Engineer: The target is a START domain-containing protein from Serratia, with this sequence: MKSKYILAFVSFAMTSSAFAQEKQLPEITSEYLSSFNTNGIEYSYPKVEVFMRLKKISEPMAVSVVFSICNSQRKIAWDRDLIQEVDVINDKETQGYTYQISGLDCSSLSSLPGDHDVERLRSRMTPWNPTTKAGSHK

The starting design is a 70-residue minibinder: MLTIKEIAEEIIKLFKEKGAPKVADYIPYDVQLGAEELKEAIEEVEKLWDDDDDKEFLINFLKAKLKKME

This is the structural model for those sequences.
Amino acid sequence: MKSKYILAFVSFAMTSSAFAQEKQLPEITSEYLSSFNTNGIEYSYPKVEVFMRLKKISEPMAVSVVFSICNSQRKIAWDRDLIQEVDVINDKETQGYTYQISGLDCSSLSSLPGDHDVERLRSRMTPWNPTTKAGSHK
Amino acid sequence: MLTIKEIAEEIIKLFKEKGAPKVADYIPYDVQLGAEELKEAIEEVEKLWDDDDDKEFLINFLKAKLKKME
């Protein structure tokens, strides 16, 4: 009877999972992003790539996605280092915007008065460069 | 007291300036729309705005919010 081997293999698999813990996109963040019509969301620590079902990403669209991510941290505080870059990308993966924004930056944004939070986000936006794509959509 | 058309115009302006989460705050906080009023405002946004990707994005966002209210 090989029951000791079976238990050992189960323990090894469970222990291996604990030893190889990879960082994951916070569940609350995925929930907040579910309000957008996407082709998918890819997470390659510490980058979030949001693939929109739209031909062209505008600045208001990209700002909306980033604010939703930041609002998710205000709802359930996830480790601020889990996200350091957010890419918002069009349906053909030819155009979008990149934000260098972390969970710490999200906290700073929530303390800004008036329209200064939107102004701060737009100042951190650059055109997305397709050569930086990390996800498995292609 | 704002009409549905005036609310829809402000929704479009807010989205263009500040993004969809600010519109989501405007609805319950500033104008206190219920589900039926929000449905009417969405229809008015569809009328007031020519077809483009910004309109599609905003409408889908507002419809997702409406679904959570119903």
């Amino acid at each position: 009877m090989k029951s000791k081997y079976i238990l050992a293999f189960v323990s090894f698999a469970m222990t291996s999972s604990a030893f190889a813990q990879e960082k994951q996109l916070p569940e609350i963040t995925s929930e907040y992003l579910s309000s957008f019509n996407t082709n998918g969301i890819e997470y390659s620590y510490p980058k979030v790539e949001v693939f929109m079902r739209l031909k062209k990403i505008s600045e208001p669209m990209a700002v909306s996605v980033v604010f939703s991510i930041c609002n998710s941290q205000r709802k359930i505080a996830w480790d601020r280092d889990l996200i350091q870059e957010v890419d918002v990308i069009n349906d053909k993966e030819t155009q979008g915007y990149t934000y260098q924004i972390s969970g710490l930056d999200c906290s700073s944004l929530s303390s800004l008065p008036g329209d200064h939070d939107v102004e701060r986000l737009r100042s951190r936006m650059t055109p997305w460069n397709p050569t930086t794509k990390a996800g498995s959509h292609k | 007291m704002l009409t549905i058309k005036e609310i829809a115009e402000e929704i479009i302006k807010l989205f263009k300036e500040k993004g969809a989460p600010k519109v989501a705050d405007y609805i319950p906080y500033d104008v206190q729309l219920g589900a039926e009023e929000l449905k009417e405002a969405i229809e008015e946004v569809e009328k007031l705005w020519d077809d483009d990707d910004d309109k599609e994005f905003l409408i889908n966002f507002l419809k997702a919010k409406l679904k959570k209210m119903e």

Where do they meet?

Analyst: Binder helix 4 lies against a hydrophobic patch formed by target F36, M52, L54 and M61. The start of binder helix 2 meets target S64 and F67, while helix 1 reaches target P60, D115 and V118. All the structures and outcomes here are predicted, not measured.

Engineer: What does D52->S do? Binder D52 is a loop residue with no lasting target contact.

Analyst: It is predicted to be severely damaging, leaving no reliable bound pose. Contacts don't explain this, though the aspartate may help organize the start of helix 4.

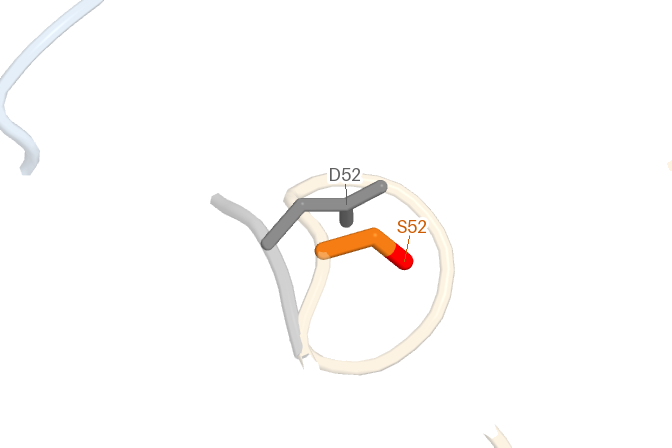
D52->S is overlaid on the earlier pose, with the old side chain gray and the new one orange; target residues, blue in close-ups, are too distant to appear here. These views use one predicted model apiece and draw its polar contacts as dashes; only those that persist from model to model count as bonds in the text.

Engineer: And F61->R, in helix 4, where the phenylalanine rests against target F36?

Analyst: The prediction is that it is very damaging. The binder cannot be placed with confidence, probably because a charged, flexible arginine is a poor substitute in an aromatic contact.

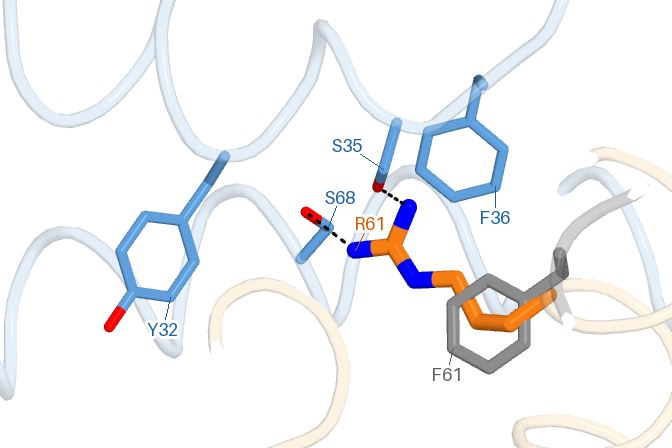
F61->R is shown with target Y32, S35, F36 and S68.

Engineer: In helix 1, binder F15 lies against target P60. How does F15->Y fare?

Analyst: It is predicted to be advantageous, and this variant becomes the current lead. Tyrosine keeps the P60 contact, and binder A64 now meets target S35. Meanwhile, binder D53 loses its hydrogen bonds to the backbone of target K55 and K56, and binder D54 leaves target M61. The hydroxyl may shift how the binder sits, but the contacts don't clearly explain the gain.

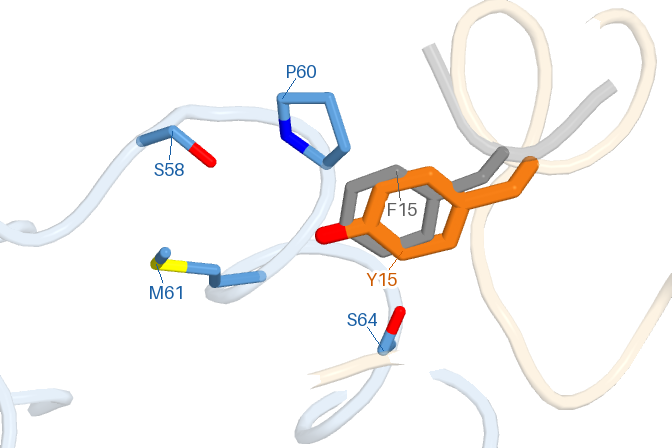
F15->Y is shown with target S58, P60, M61 and S64.

Engineer: What about Y15->F/Q32->N/A64->S? Binder Y15 touches target P60, loop residue Q32 has no steady partner, and A64 in helix 4 touches target S35.

Analyst: Together they are predicted to be damaging. Positions 15 and 64 keep their partners, N32 still has none, and binder E56 picks up target L54. Undoing the tyrosine plausibly contributes, although the other mutations may share the cost.

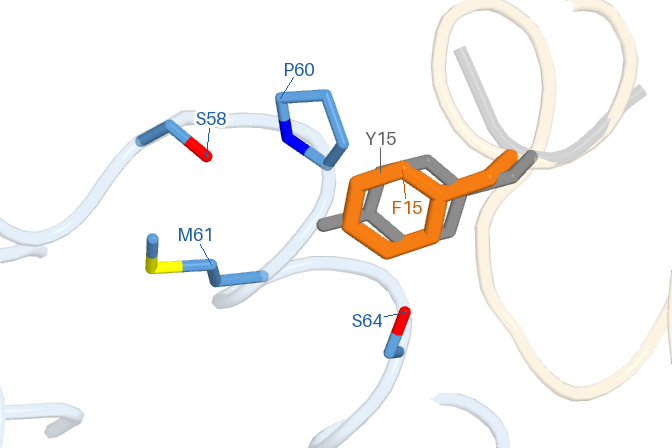
Y15->F appears beside target S58, P60, M61 and S64.

Engineer: Take K22->V/D54->G/F57->H. In helix 2, binder K22 touches target F67 and forms a salt bridge with D117. In helix 4, binder D54 hydrogen-bonds to target S58, and binder F57 nestles among target F36, M52, L54, M61 and S64.

Analyst: That combination is predicted to be heavily damaging, and no convincing complex emerges. Valine cannot form the salt bridge, glycine has no side chain to reach S58, and histidine is smaller and more polar than phenylalanine. Any of these could be responsible.

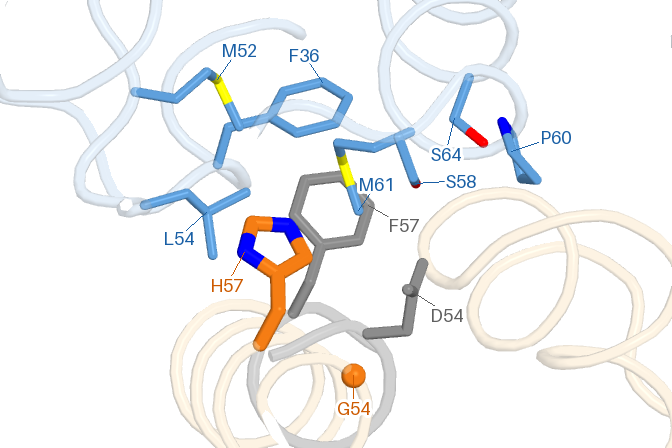
F57->H/D54->G is shown with target F36, M52, L54, S58 and M61.

Engineer: How about A20->H/F57->Q/K68->S? The backbone of binder A20, in helix 2, hydrogen-bonds to target S64. Binder F57 fills the hydrophobic patch, and K68, farther along helix 4, grazes target E31 and S35.

Analyst: This variant is predicted to be very damaging, with no dependable pose. Histidine may crowd the backbone contact, and glutamine probably suits the nonpolar patch poorly, but the effects can't be separated.

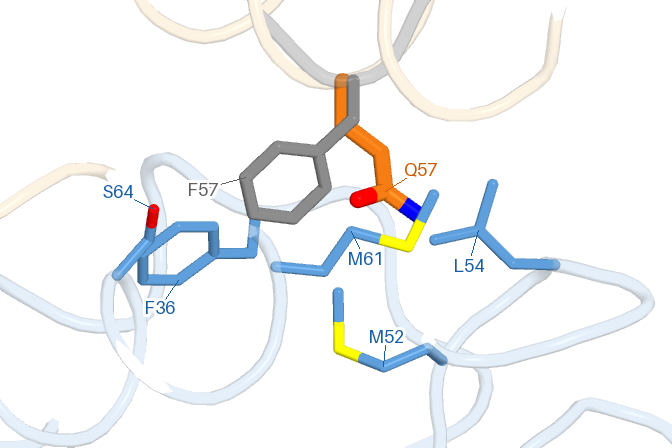
F57->Q is overlaid on the earlier pose among target F36, M52, L54, M61 and S64.

Engineer: L14->I/Y15->F/E17->W falls entirely in helix 1. Binder L14 has no regular target contact, Y15 meets target P60, and E17 only brushes target V118 and R122. What happens?

Analyst: The set is predicted to be advantageous, so all three mutations enter the current lead. W17 lies against target V118 and R122 and hydrogen-bonds to D115. The backbones of binder K16 and W17 both bond to target R122, and binder E56 gains target L54. F15 keeps its contact, while I14 stays off the interface. Tryptophan is the likeliest contributor, since its indole offers both a broad surface and a hydrogen-bond donor, but this variant doesn't isolate it.

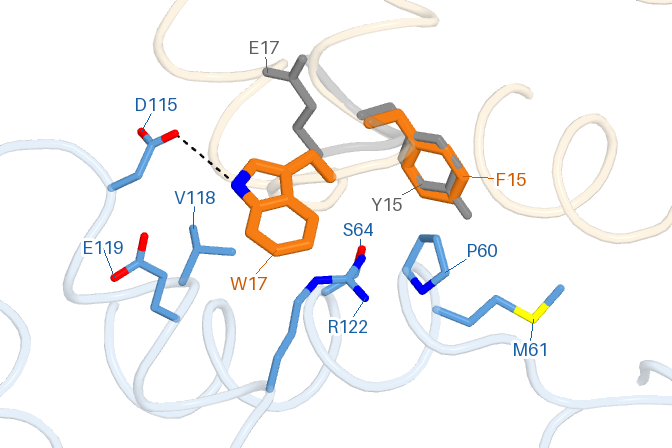
E17->W/Y15->F is shown with target P60, D115, V118 and R122.

Engineer: What does K22->Y do to the lysine that touches target F67 and pairs with D117?

Analyst: It is predicted to be damaging. Tyrosine keeps F67 but loses the salt bridge. Binder K18 takes up target D117 and the G114 backbone, while binder W17 shifts from target V118 toward D115, and both backbone bonds to target R122 disappear. The lysine's charge may help hold this whole region in register.

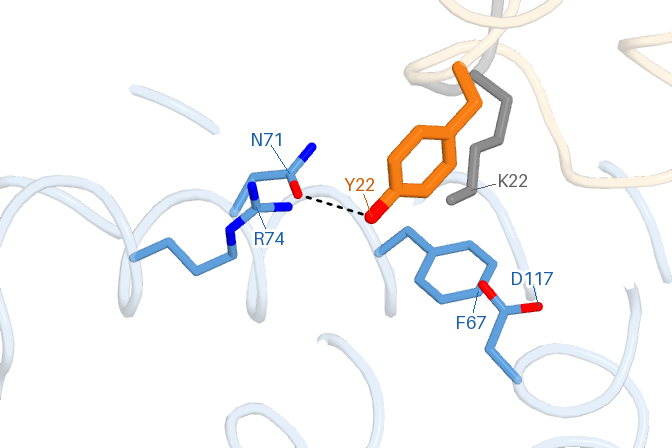
K22->Y appears with target F67, N71, R74 and D117.

Engineer: Its neighbor in helix 2, binder P21, sits against target S64, F67 and S68. What about P21->G?

Analyst: A strongly damaging effect is predicted. Glycine makes no sustained contact there. Proline's ring probably supplies both a compact packing surface and rigidity at the start of the helix, and glycine offers neither.

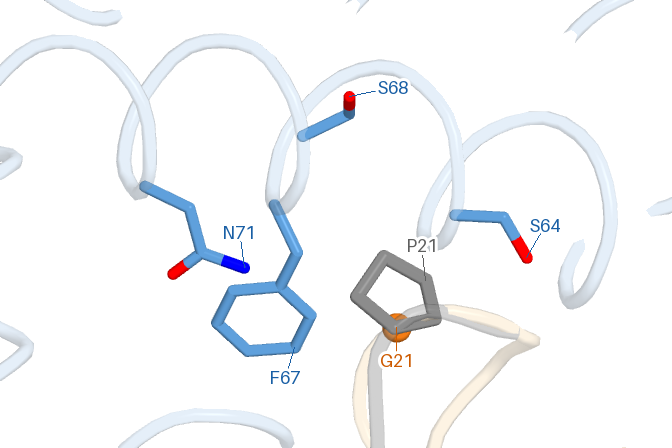
P21->G is shown with target S64, F67, S68 and N71.

Engineer: Consider K16->R/D54->A/F57->Y. Binder K16, in helix 1, bonds through its backbone to target R122. Binder D54 bonds to target S58, and F57 occupies the hydrophobic patch.

Analyst: These are predicted to be severely damaging together, and the binder finds no clear placement. Alanine cannot make the S58 bond, and tyrosine may push a hydroxyl into nonpolar surroundings. Arginine could in principle keep a backbone bond, but no single mutation can be blamed or cleared.

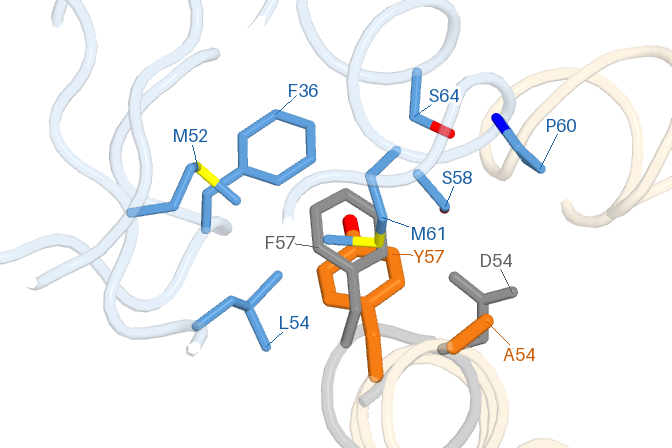
F57->Y/D54->A is shown with target F36, M52, L54, S58 and M61.

Engineer: Binder D53, early in helix 4, touches target L54 and, in the current lead, hydrogen-bonds to the backbone of K55 and K56. How does D53->L do?

Analyst: It is predicted to be highly damaging. Leucine touches only target K56. Its hydrocarbon side chain cannot accept hydrogen bonds, which likely makes it a poor match for this loop's exposed backbone.

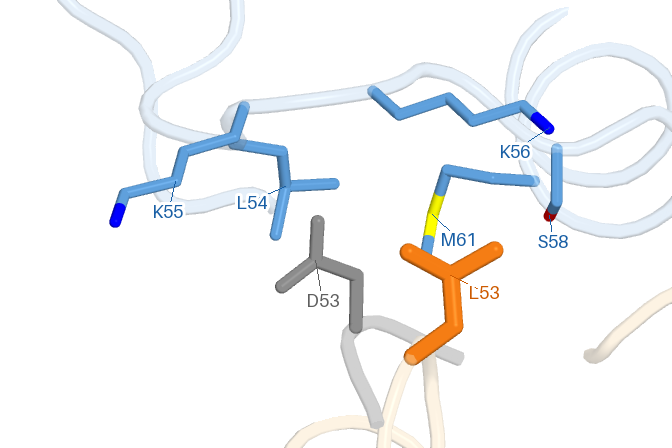
D53->L appears with target L54, K55, K56, S58 and M61.

Engineer: And A20->T, where the binder backbone bonds to target S64?

Analyst: Threonine is predicted to be very damaging, with no trustworthy pose. A backbone bond needs a close approach, so there may be no room for a branched side chain. That would also fit the earlier variant containing histidine here.

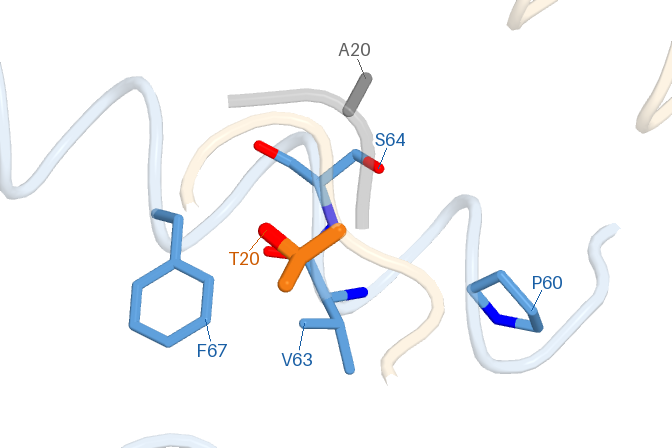
A20->T is overlaid on the earlier pose beside target P60, V63, S64 and F67.

Engineer: Back at the aspartate that meets target L54, K55 and K56, what about D53->I?

Analyst: It is predicted to be damaging, though less so than leucine. Isoleucine touches target M61 instead of the loop. Both results suggest that nonpolar bulk cannot replace aspartate's fit there, although the M61 contact may compensate in part.

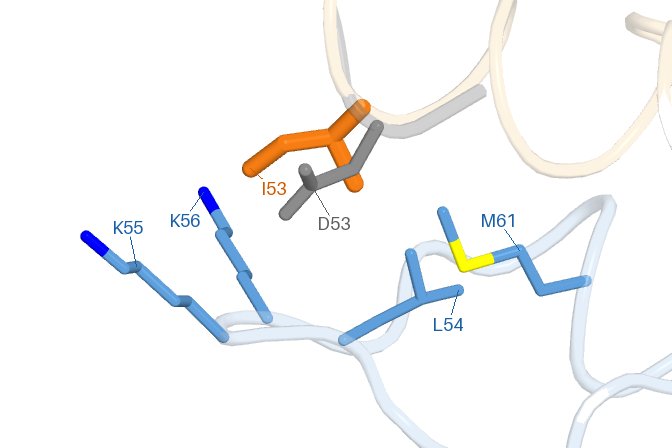
D53->I is shown with target L54, K55, K56 and M61.

Engineer: Binder E56, also in helix 4, leans on target L54. What comes of E56->V?

Analyst: It is predicted to be tolerated, with essentially no change, and the current lead keeps glutamate. Valine also touches L54, which suggests that this contact doesn't depend on charge.

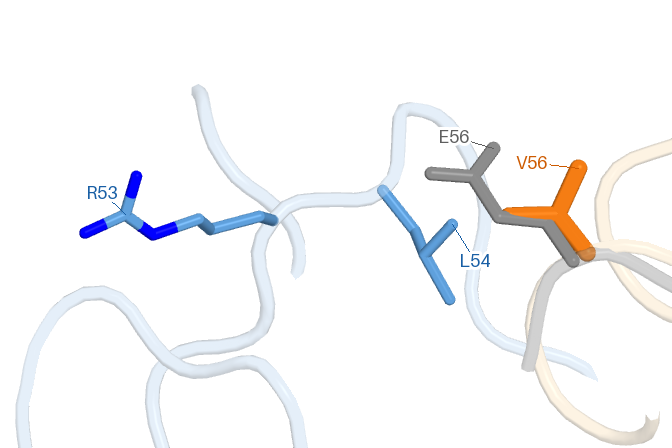
E56->V appears beside target R53 and L54.

Engineer: What about G19->Q? This binder glycine, in the loop before helix 2, skims target P60, V63 and S64.

Analyst: The mutation is predicted to be severely damaging, and the complex becomes uncertain. Such light contacts don't explain that alone. Glycine may permit a tight turn, or the gap may be too narrow for glutamine.

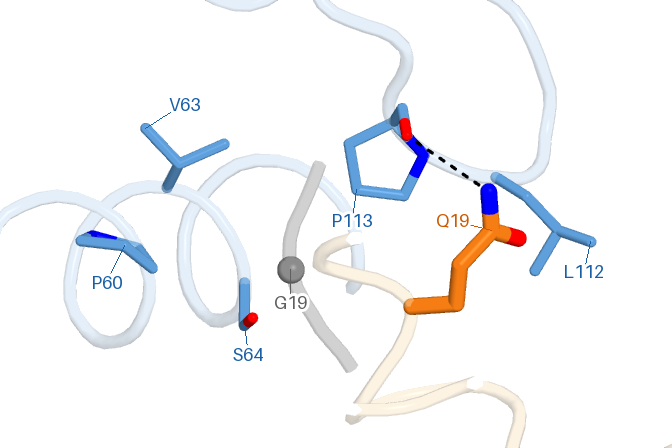
G19->Q is shown with target P60, V63, S64, L112 and P113.

Engineer: How does D54->I fare, at the helix 4 aspartate that hydrogen-bonds to target S58?

Analyst: It is predicted to be heavily damaging, leaving no well-defined pose. Isolideal hydrogen bonding is unavailable to a hydrocarbon side chain, and isoleucine's branching may also suit the helix start poorly. Losing D54 could therefore have contributed in the combinations carrying glycine or alanine here.

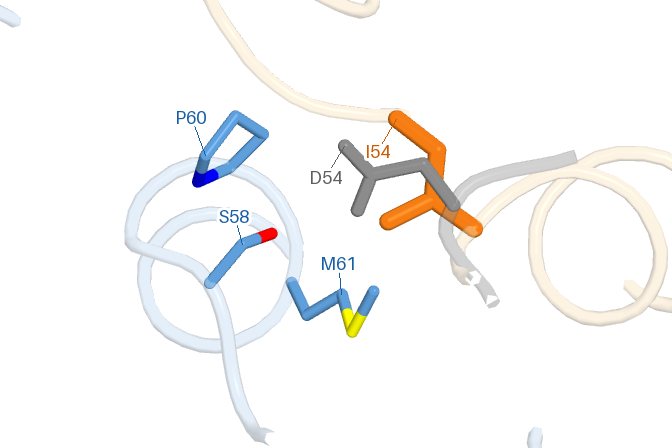
D54->I appears with target S58, P60 and M61.

Engineer: Take W17->E/A64->N/K65->I. Binder W17 engages target D115, V118 and R122. In helix 4, A64 touches target S35, and K65 has no steady partner.

Analyst: The combination is predicted to be strongly damaging. E17 keeps only the backbone bond to R122. Binder N64 still touches target S35, and both it and binder N60 bond to that serine's backbone. Binder K18 and D54 also gain contacts with target D115 and M61, respectively. Losing the indole and placing a negative charge near D115 plausibly outweighs these additions, though the other mutations may matter too.

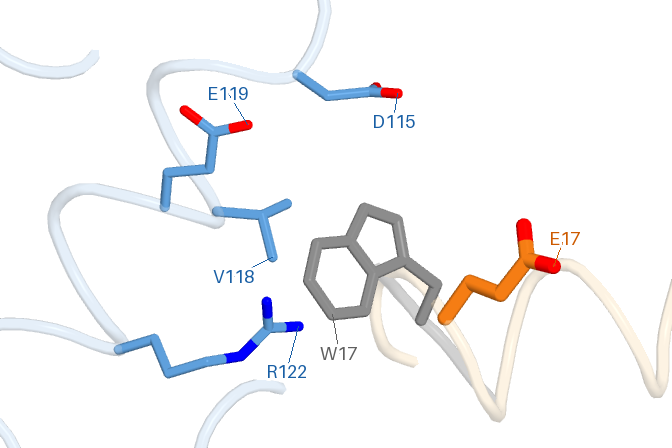
W17->E is shown with target D115, V118, E119 and R122.

Engineer: Binder N60, in helix 4, makes only glancing contact with target S35 and N37. What does N60->F do?

Analyst: It is predicted to be advantageous and joins the current lead. Phenylalanine lies across target S35, F36 and N37. Its ring probably extends the aromatic cluster that binder F57 and F61 form around target F36.

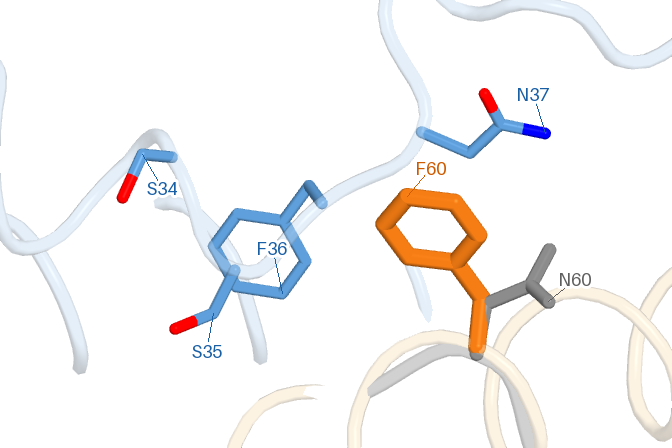
N60->F appears with target S34, S35, F36 and N37.

Engineer: Which design comes out best overall?

Analyst: The one carrying L14->I/E17->W/N60->F, with position 15 back at phenylalanine. It is predicted to be far better than the start, and its interface is confidently modelled. Its sequence is: MLTIKEIAEEIIKIFKWKGAPKVADYIPYDVQLGAEELKEAIEEVEKLWDDDDDKEFLIFFLKAKLKKME

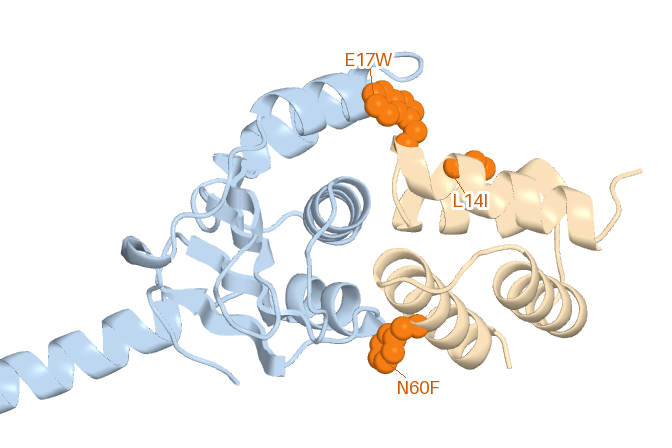
The whole final complex shows the target in pale blue and the binder in pale orange, with side chains that differ from the start as orange spheres.

Engineer: So what does this target want from a binder?

Analyst: The predictions favor phenylalanines at binder positions 57, 60 and 61, covering target F36 and its surroundings, and tryptophan at 17 against target D115, V118 and R122. The evidence for 17 and 57 comes only from combined mutations. An aromatic ring at 15 suits target P60, with tyrosine ahead in the only isolated comparison.

Where the binder turns past target S64 and F67, they favor compact G19, A20 and P21, followed by a positive K22 for target D117. They also favor aspartates at binder 53 and 54, facing the target loop from L54 to S58, and at 52 despite its lack of contact. Position 56 accepts either glutamate or valine.

The changes to avoid are added bulk at 19 or 20, removal of the proline or the K22 charge, polar replacements in the aromatic cluster, and hydrophobic substitutes for the hydrogen-bonding aspartates.